Side-chain requirements for a nanobody against a Streptomyces glutaredoxin-like protein

The site on this Streptomyces glutaredoxin-like protein poses a mixed chemical problem. Aromatic and aliphatic side chains lie among acids, amides and lysines, so a binder must cover nonpolar surface while accommodating the polar groups beside it. The binder here is a 120-residue nanobody. All structures and mutational effects are computed, and none has been measured experimentally.

Target sequence: MQGTLTMYSTTWCGYCRRLKSQLDREGISYVEINIEEDPQSAAFVEKANNGNQTVPTVLVVPPNGGENIVMTNPSLAQVKQALAI

Starting nanobody: EVQLVESGGGLVQAGGSLRLSCAASGFTVSRGRMTWYRQAPGKEREWVAAILNETFVVYADSVKGRFTISRDNSKNTVYLQMNSLKPEDTAVYYCNVLIGTKKRRPTDYWGQGTQVTVSS

Predicted structure:
Amino acid sequence: MQGTLTMYSTTWCGYCRRLKSQLDREGISYVEINIEEDPQSAAFVEKANNGNQTVPTVLVVPPNGGENIVMTNPSLAQVKQALAI
Amino acid sequence: EVQLVESGGGLVQAGGSLRLSCAASGFTVSRGRMTWYRQAPGKEREWVAAILNETFVVYADSVKGRFTISRDNSKNTVYLQMNSLKPEDTAVYYCNVLIGTKKRRPTDYWGQGTQVTVSS
């Protein structure tokens, strides 16, 4: 089973845009959720970031049923490691 | 095809408890974000609890400490344990799943809802 990647973002987030470009170049699929439009996602991001809505925050569901991994402002390399690719 | 079926609603006295179930088919609950919403008469639908995994769960302030979201992957089912119920918790409760796809935008699915009525 392939891992999945969700990016929590905002529309004007520069780091989000950079990470998306890197993922697109590598052909890595992801779902993007704008936390300004999704309150429960904003709550997740706040929980992950000590009360701050820091973006990008990514959720990786790793292949083969490992625990989900949450990372704040990760590098492409960190994302690939979490996806095991 | 993805389907969600809620059950467990009913009439309960204030201070009581109910456990809602959301049985899923057509996808694996551990791979999506599962959210319980509720909608009281005359109000907008609001989220109450969501689960990404067993370590990452979030609750709306109005239900923290009283409601617990969980899942049983072997039954492909998500639960909402509701304790210390108040009349203000009266609503139709909906299960929602947000599923990542290869497309950038997520897809979500809704159940038909289950009525919870809390009498004073």

Residues are numbered sequentially along each chain, without an antibody numbering scheme. Each round mutates the template, meaning the best design so far, and is compared with it.

Round 1 introduces R33V in CDR1, where Arg33 forms a salt bridge with target Asp38, hydrogen-bonds to Ser41 and lies against Gln40 and Phe44. The calculation suggests better binding. Val33 retains only the Phe44 contact, while target Gln40 exchanges its hydrogen bond with binder Tyr37 for one with Thr35. A compact nonpolar group may suit this spot beside an aromatic ring well enough to outweigh the lost polar bonds. The variant becomes the template.

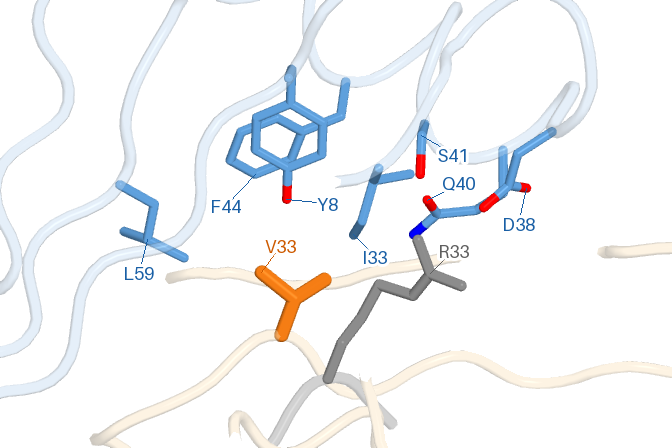
R33V near target Asp38, Gln40, Ser41 and Phe44, with the old side chain gray, the new one orange and target residues blue. The close-ups each come from a single predicted structure, whose polar contacts are dashed; the discussion ignores those that don't recur across predictions.

Round 2 tests L52I in CDR2, where Leu52 packs against target Phe44, Leu59 and Asn68. The variant is predicted to bind more loosely and is set aside. Ile52 keeps Phe44 and Leu59 but meets Asn68 through a backbone hydrogen bond instead of packing. Branching next to the backbone probably fits this space less well.

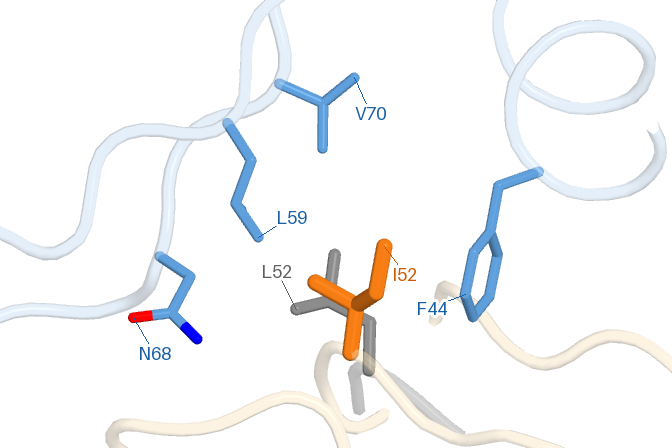
L52I among target Phe44, Leu59, Asn68 and Val70.

Round 3 combines N53T+V58I in CDR2. Asn53 has no stable target contact, and Val58 rests on target Ala43 and Lys47. Computed affinity increases, and both mutations are carried forward. Thr53 also lacks a steady partner, whereas Ile58 adds Phe44. Fuller coverage of the target helix is a plausible cause, although this round does not separate the two mutations.

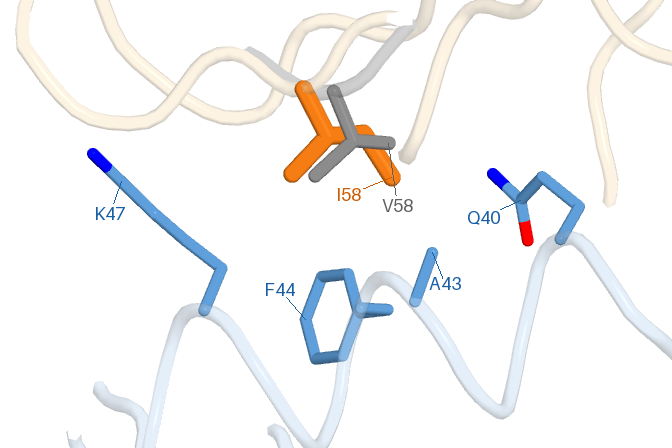
V58I beside target Gln40, Ala43, Phe44 and Lys47.

Round 4 makes P106L in CDR3, replacing a proline that sits on target strand residues Val31 and Ile33. The model indicates a much weaker interface, so proline stays. Leu106 touches the same residues, but binder Val33 loses target Phe44, and binder Leu52 stops packing on Leu59 and Asn68. The proline ring may hold the loop in a shape that seats the rest of the nanobody.

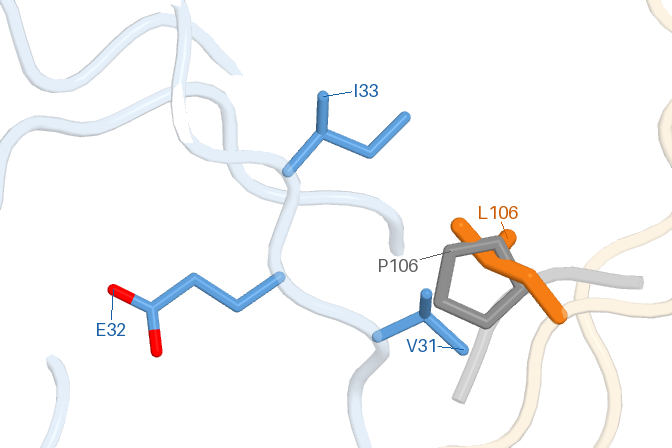
P106L against target Val31, Glu32 and Ile33.

Round 5 applies L52I to the present template, whose Leu52 again contacts target Phe44, Leu59 and Asn68. The prediction is far poorer binding, and leucine is retained. Ile52 now packs only on Phe44, with a backbone hydrogen bond to Asn68. Binder Val33 loses Phe44, and binder Glu54 approaches the like-charged target Glu67. The shape mismatch appears to disturb neighboring residues as well.

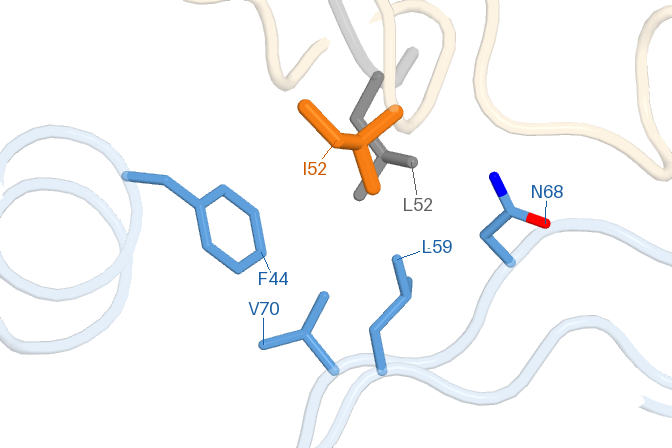
L52I with target Phe44, Leu59, Asn68 and Val70.

Round 6 alters CDR3 with L98Y+T101N+K102I+K103G. Leu98 packs on target Ile33, Thr101 grazes Val31, Lys102 grazes Gln2 and Ser29, and Lys103 has no lasting contact. The variant is expected to bind much more loosely and is dropped. Tyr98 leaves Ile33 to pack and hydrogen-bond with target Thr6, while the other new residues make only glancing contacts. Uncovering Ile33 may contribute, but no single mutation can be blamed.

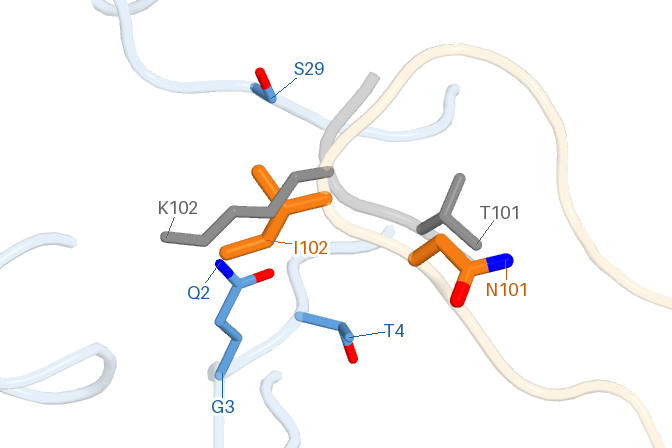
T101N and K102I near target Gln2, Gly3, Thr4 and Ser29.

Round 7 introduces L98R alone, changing the leucine that rests on target Ile33. Predicted affinity rises, and the variant becomes the template. Arg98 preserves that packing and adds a salt bridge to Asp38 and a hydrogen bond to Ser41, the partners relinquished in round 1. Its aliphatic stem seems to serve the nonpolar residue while its charged tip reaches the acid.

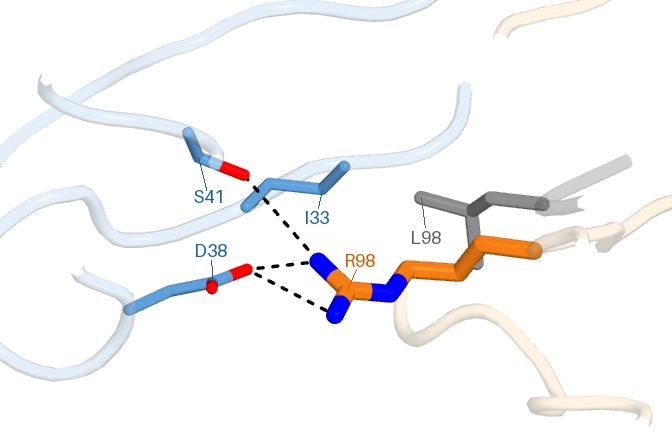
L98R beside target Ile33, Asp38 and Ser41.

Round 8 tests S30F+L52F+G100I+R104F. The Ser30 backbone hydrogen-bonds to target Asn68, Leu52 packs on Phe44, Leu59 and Asn68, and Gly100 skims Val31. Arg104 pairs with target Asp24, packs and hydrogen-bonds with Tyr30, and bonds backbone to backbone with Glu32. The modelled interface weakens greatly, and the template stands. Phe30 keeps the backbone bond and Ile100 packs on Thr4 and Val31, but Phe52 loses Leu59, and Phe104 trades its whole network for packing on Ser29. Added nonpolar bulk apparently cannot replace these specific contacts.

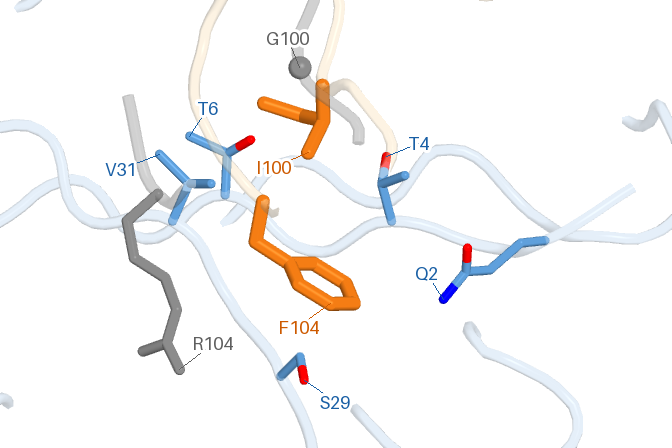
R104F and G100I near target Gln2, Thr4, Thr6, Ser29 and Val31, with the old binder superimposed on the new pose.

Round 9 combines S30R+R31H+T55P+R104N. Ser30 and Arg104 have the contacts just described, and Thr55 brushes target Lys47. Arg31 lies on target Met1 and Val61 and hydrogen-bonds to the backbones of Gln2 and Pro62. The calculation suggests far poorer binding, so none is kept. Arg30 gains a salt bridge to target Glu67, Pro55 remains peripheral, and binder Lys103 takes over Asp24. However, His31 loses the backbone bonds and Asn104 scarcely reaches the target. Removing the two original arginines probably costs more than the new pairings return.

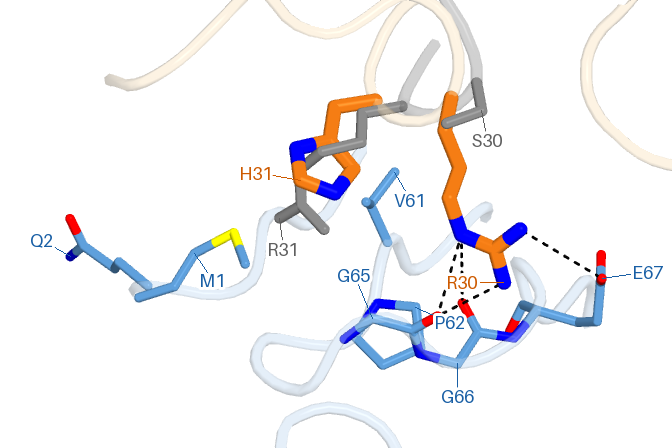
R31H and S30R near target Met1, Gln2, Val61, Pro62 and Glu67.

Round 10 makes the reversion I58V, shortening a side chain that spans target Ala43, Phe44 and Lys47. Binding is predicted to be looser, and isoleucine stays. Val58 contacts Phe44 and Lys47 but misses Ala43. This isolated change supports the inference that isoleucine contributed to the gain in round 3.

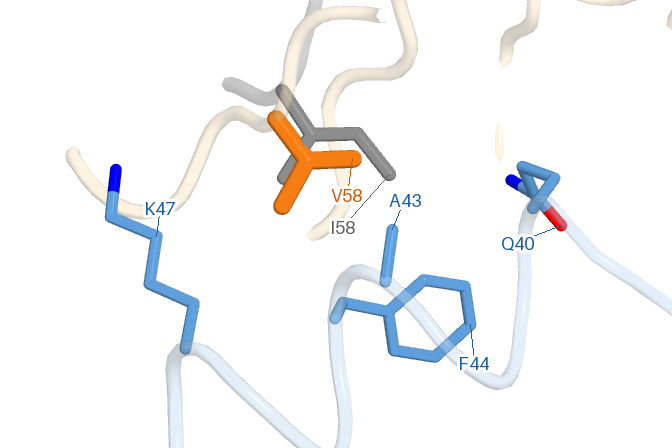
I58V against target Gln40, Ala43, Phe44 and Lys47.

Round 11 tests R98I, replacing the arginine that engages target Ile33, Asp38 and Ser41. Computed affinity falls sharply, and the mutation is discarded. Ile98 makes neither polar bond and only brushes Ile33. A short, branched hydrocarbon seems to lack both the reach and the charge that this position rewards.

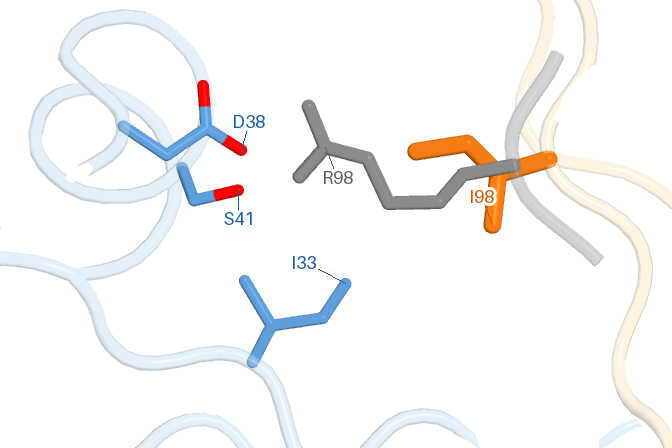
R98I with target Ile33, Asp38 and Ser41.

Round 12 pairs R31V+L52I. Arg31 covers target Met1 and Val61 and bonds to the Gln2 and Pro62 backbones, while Leu52 lies on Phe44, Leu59 and Asn68. The model gives a much weaker interface, leaving the template unchanged. Val31 retains only Val61, and Ile52 again trades Asn68 packing for a backbone bond. Because L52I is already unfavorable alone, the cost of removing Arg31 remains uncertain.

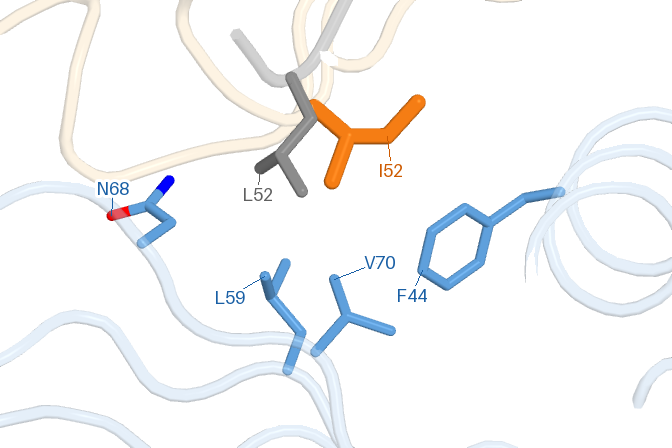
L52I surrounded by target Phe44, Leu59, Asn68 and Val70.

Round 13 introduces L52T+R98Y, changing the leucine on target Phe44, Leu59 and Asn68 and the arginine on Ile33, Asp38 and Ser41. Far poorer binding is predicted, and neither is adopted. The variant cannot be placed reliably on the target, so no new contacts can be assigned. Shrinking a nonpolar contact while removing a charge pair may leave too little to fix the orientation.

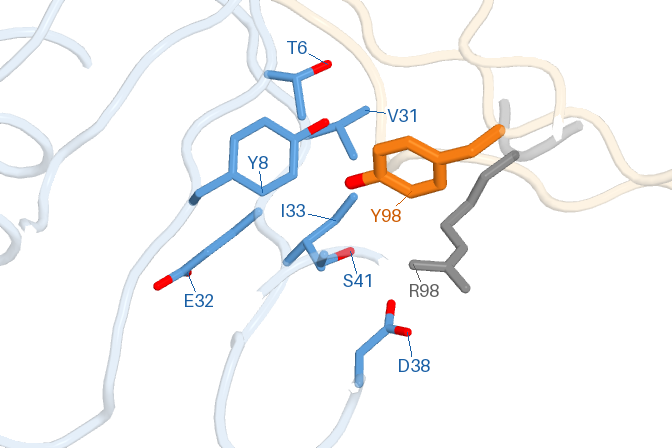
R98Y near target Ile33, Asp38 and Ser41, with the variant superimposed on the earlier design's pose.

Round 14 makes R98N, again replacing the partner of target Ile33, Asp38 and Ser41. The variant is expected to bind much more loosely, so arginine remains. Asn98 grazes Ile33 and bonds to neither polar residue. Taken with round 11, this suggests that a short neutral side chain falls short here whether or not it is polar.

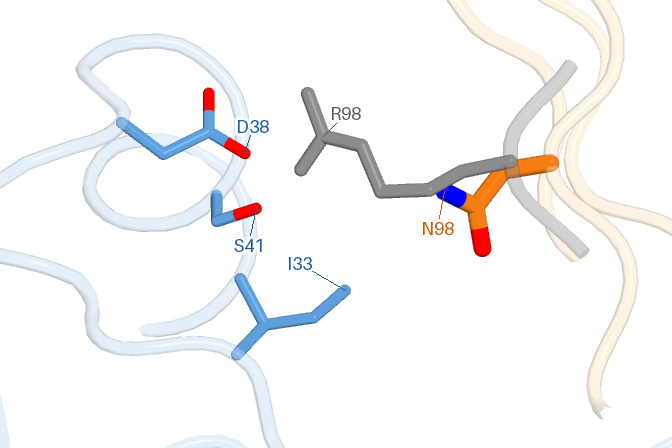
R98N beside target Ile33, Asp38 and Ser41.

Round 15 tests T55I in CDR2, where Thr55 makes only slight contact with target Lys47. Predicted affinity decreases, and threonine is kept. Ile55 makes an equally marginal contact with target Glu67. The contacts do not explain the loss.

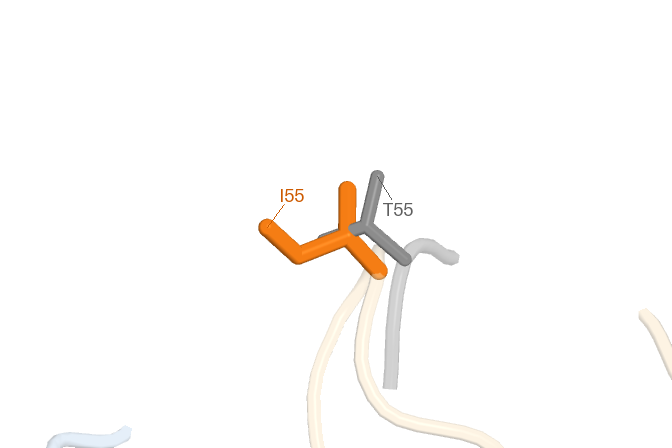
T55I, with no target residue close enough to be drawn.

Round 16 combines A50H+P106F. Ala50 in CDR2 skims target Gln40, and Pro106 rests on Val31 and Ile33. The modelled interface is greatly weakened, and the pair is rejected. His50 packs on Gln40, whose hydrogen bond shifts from binder Thr35 to Tyr37, and Phe106 keeps the proline's partners. Crowding at Gln40 or a loss of loop rigidity, as proposed for round 4, could be responsible.

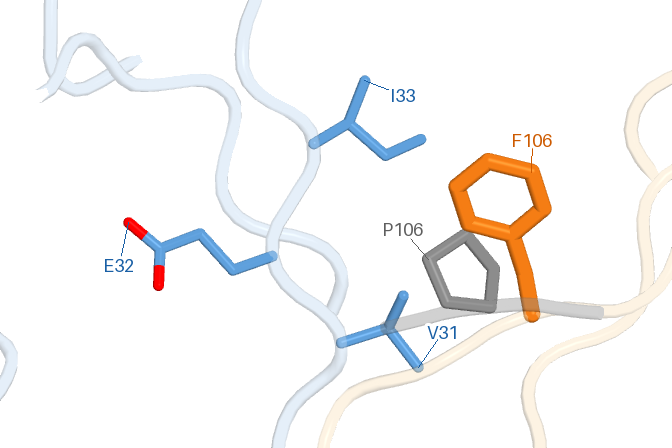
P106F against target Val31, Glu32 and Ile33.

Round 17 introduces V33M+T35V+R98K+K103A. Val33 touches target Phe44, Thr35 packs and hydrogen-bonds with Gln40, Arg98 engages Ile33, Asp38 and Ser41, and Lys103 brushes Tyr30 and Val31. The calculation suggests better binding, and all four enter the template. Met33 stays on Phe44, Val35 packs on Gln40, Lys98 keeps Ile33 and the Asp38 salt bridge, and Ala103 grazes Val31. The hydrogen bonds to Gln40 and Ser41 disappear, and binder Arg104 nears the like-charged target Lys20. Better nonpolar fit is possible, but the contacts neither explain the gain nor single out a mutation.

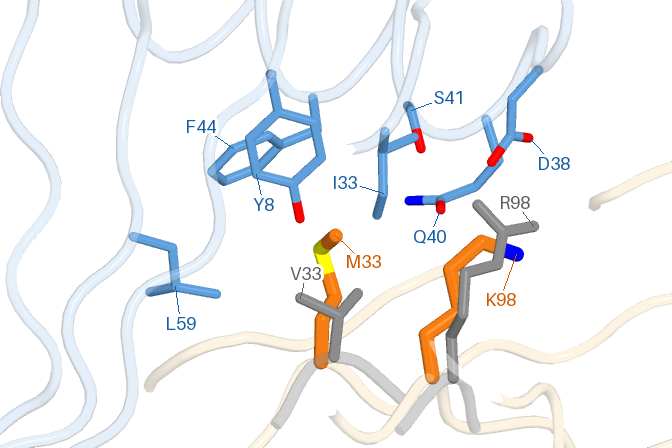
R98K and V33M near target Ile33, Asp38, Gln40, Ser41 and Phe44.

Round 18 makes I58L at the position covering target Ala43, Phe44 and Lys47. The variant is predicted to bind about as tightly as the template, which is retained. Leu58 reaches the same residues, suggesting that size matters more than branching here, in contrast to position 52.

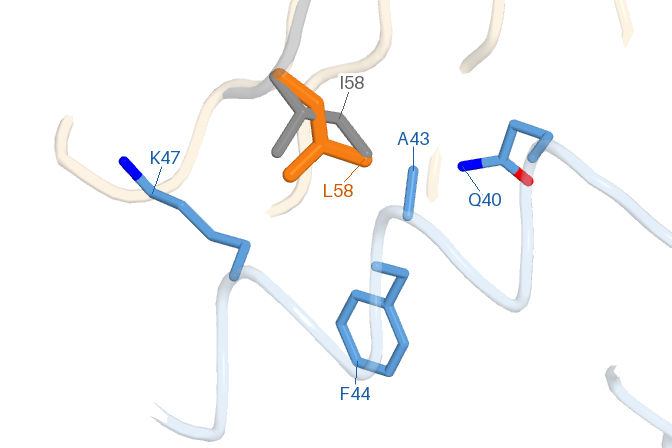
I58L with target Gln40, Ala43, Phe44 and Lys47.

Round 19 tests I58G, removing the side chain that lies on target Ala43, Phe44 and Lys47. Computed affinity drops steeply, and isoleucine stays. No dependable binding arrangement emerges. Glycine presumably leaves the helix uncovered, extending the trend seen with valine, and may also loosen the binder's backbone.

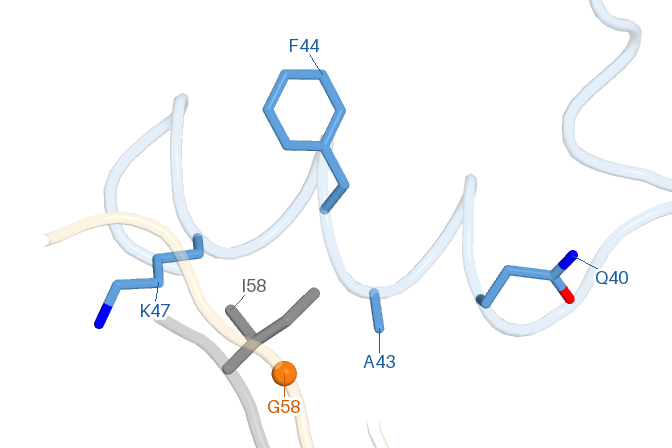
I58G near target Gln40, Ala43, Phe44 and Lys47.

The best design overall is the round 17 variant, which differs from the start by R33M+T35V+N53T+V58I+L98K+K103A. It is predicted to bind far better than the starting nanobody, with a confidently modelled interface.

Final nanobody: EVQLVESGGGLVQAGGSLRLSCAASGFTVSRGMMVWYRQAPGKEREWVAAILTETFVIYADSVKGRFTISRDNSKNTVYLQMNSLKPEDTAVYYCNVKIGTKARRPTDYWGQGTQVTVSS

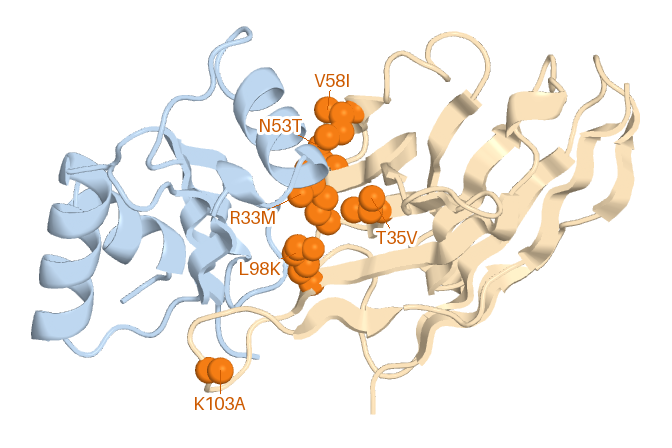
The final complex, with the target pale blue, the binder pale orange and side chains that differ from the start shown as orange spheres.

The predictions favor nonpolar coverage of the target helix around Phe44. This calls for valine or methionine at binder position 33, leucine at 52 and isoleucine or leucine at 58. Binder Trp47 and Phe56 extend that coverage, although neither is varied here. Position 98 favors a long cationic side chain that crosses target Ile33 to reach Asp38: arginine or, in the final combination, lysine. At the margins, the preferred designs keep binder Pro106 on target Val31 and Ile33, Arg104 on Asp24, Tyr30 and Glu32, and Arg31 on Met1, Val61 and nearby backbone. The evidence for those two arginines comes only from combined mutations.

The predictions disfavor isoleucine at binder positions 52 and 55, smaller residues at 58, neutral residues at 98 and replacement of Pro106. They also caution against valuing every polar bond equally, since the favored design gives up its hydrogen bonds to target Gln40 and Ser41 while keeping close nonpolar packing and a well-placed charge beside Asp38.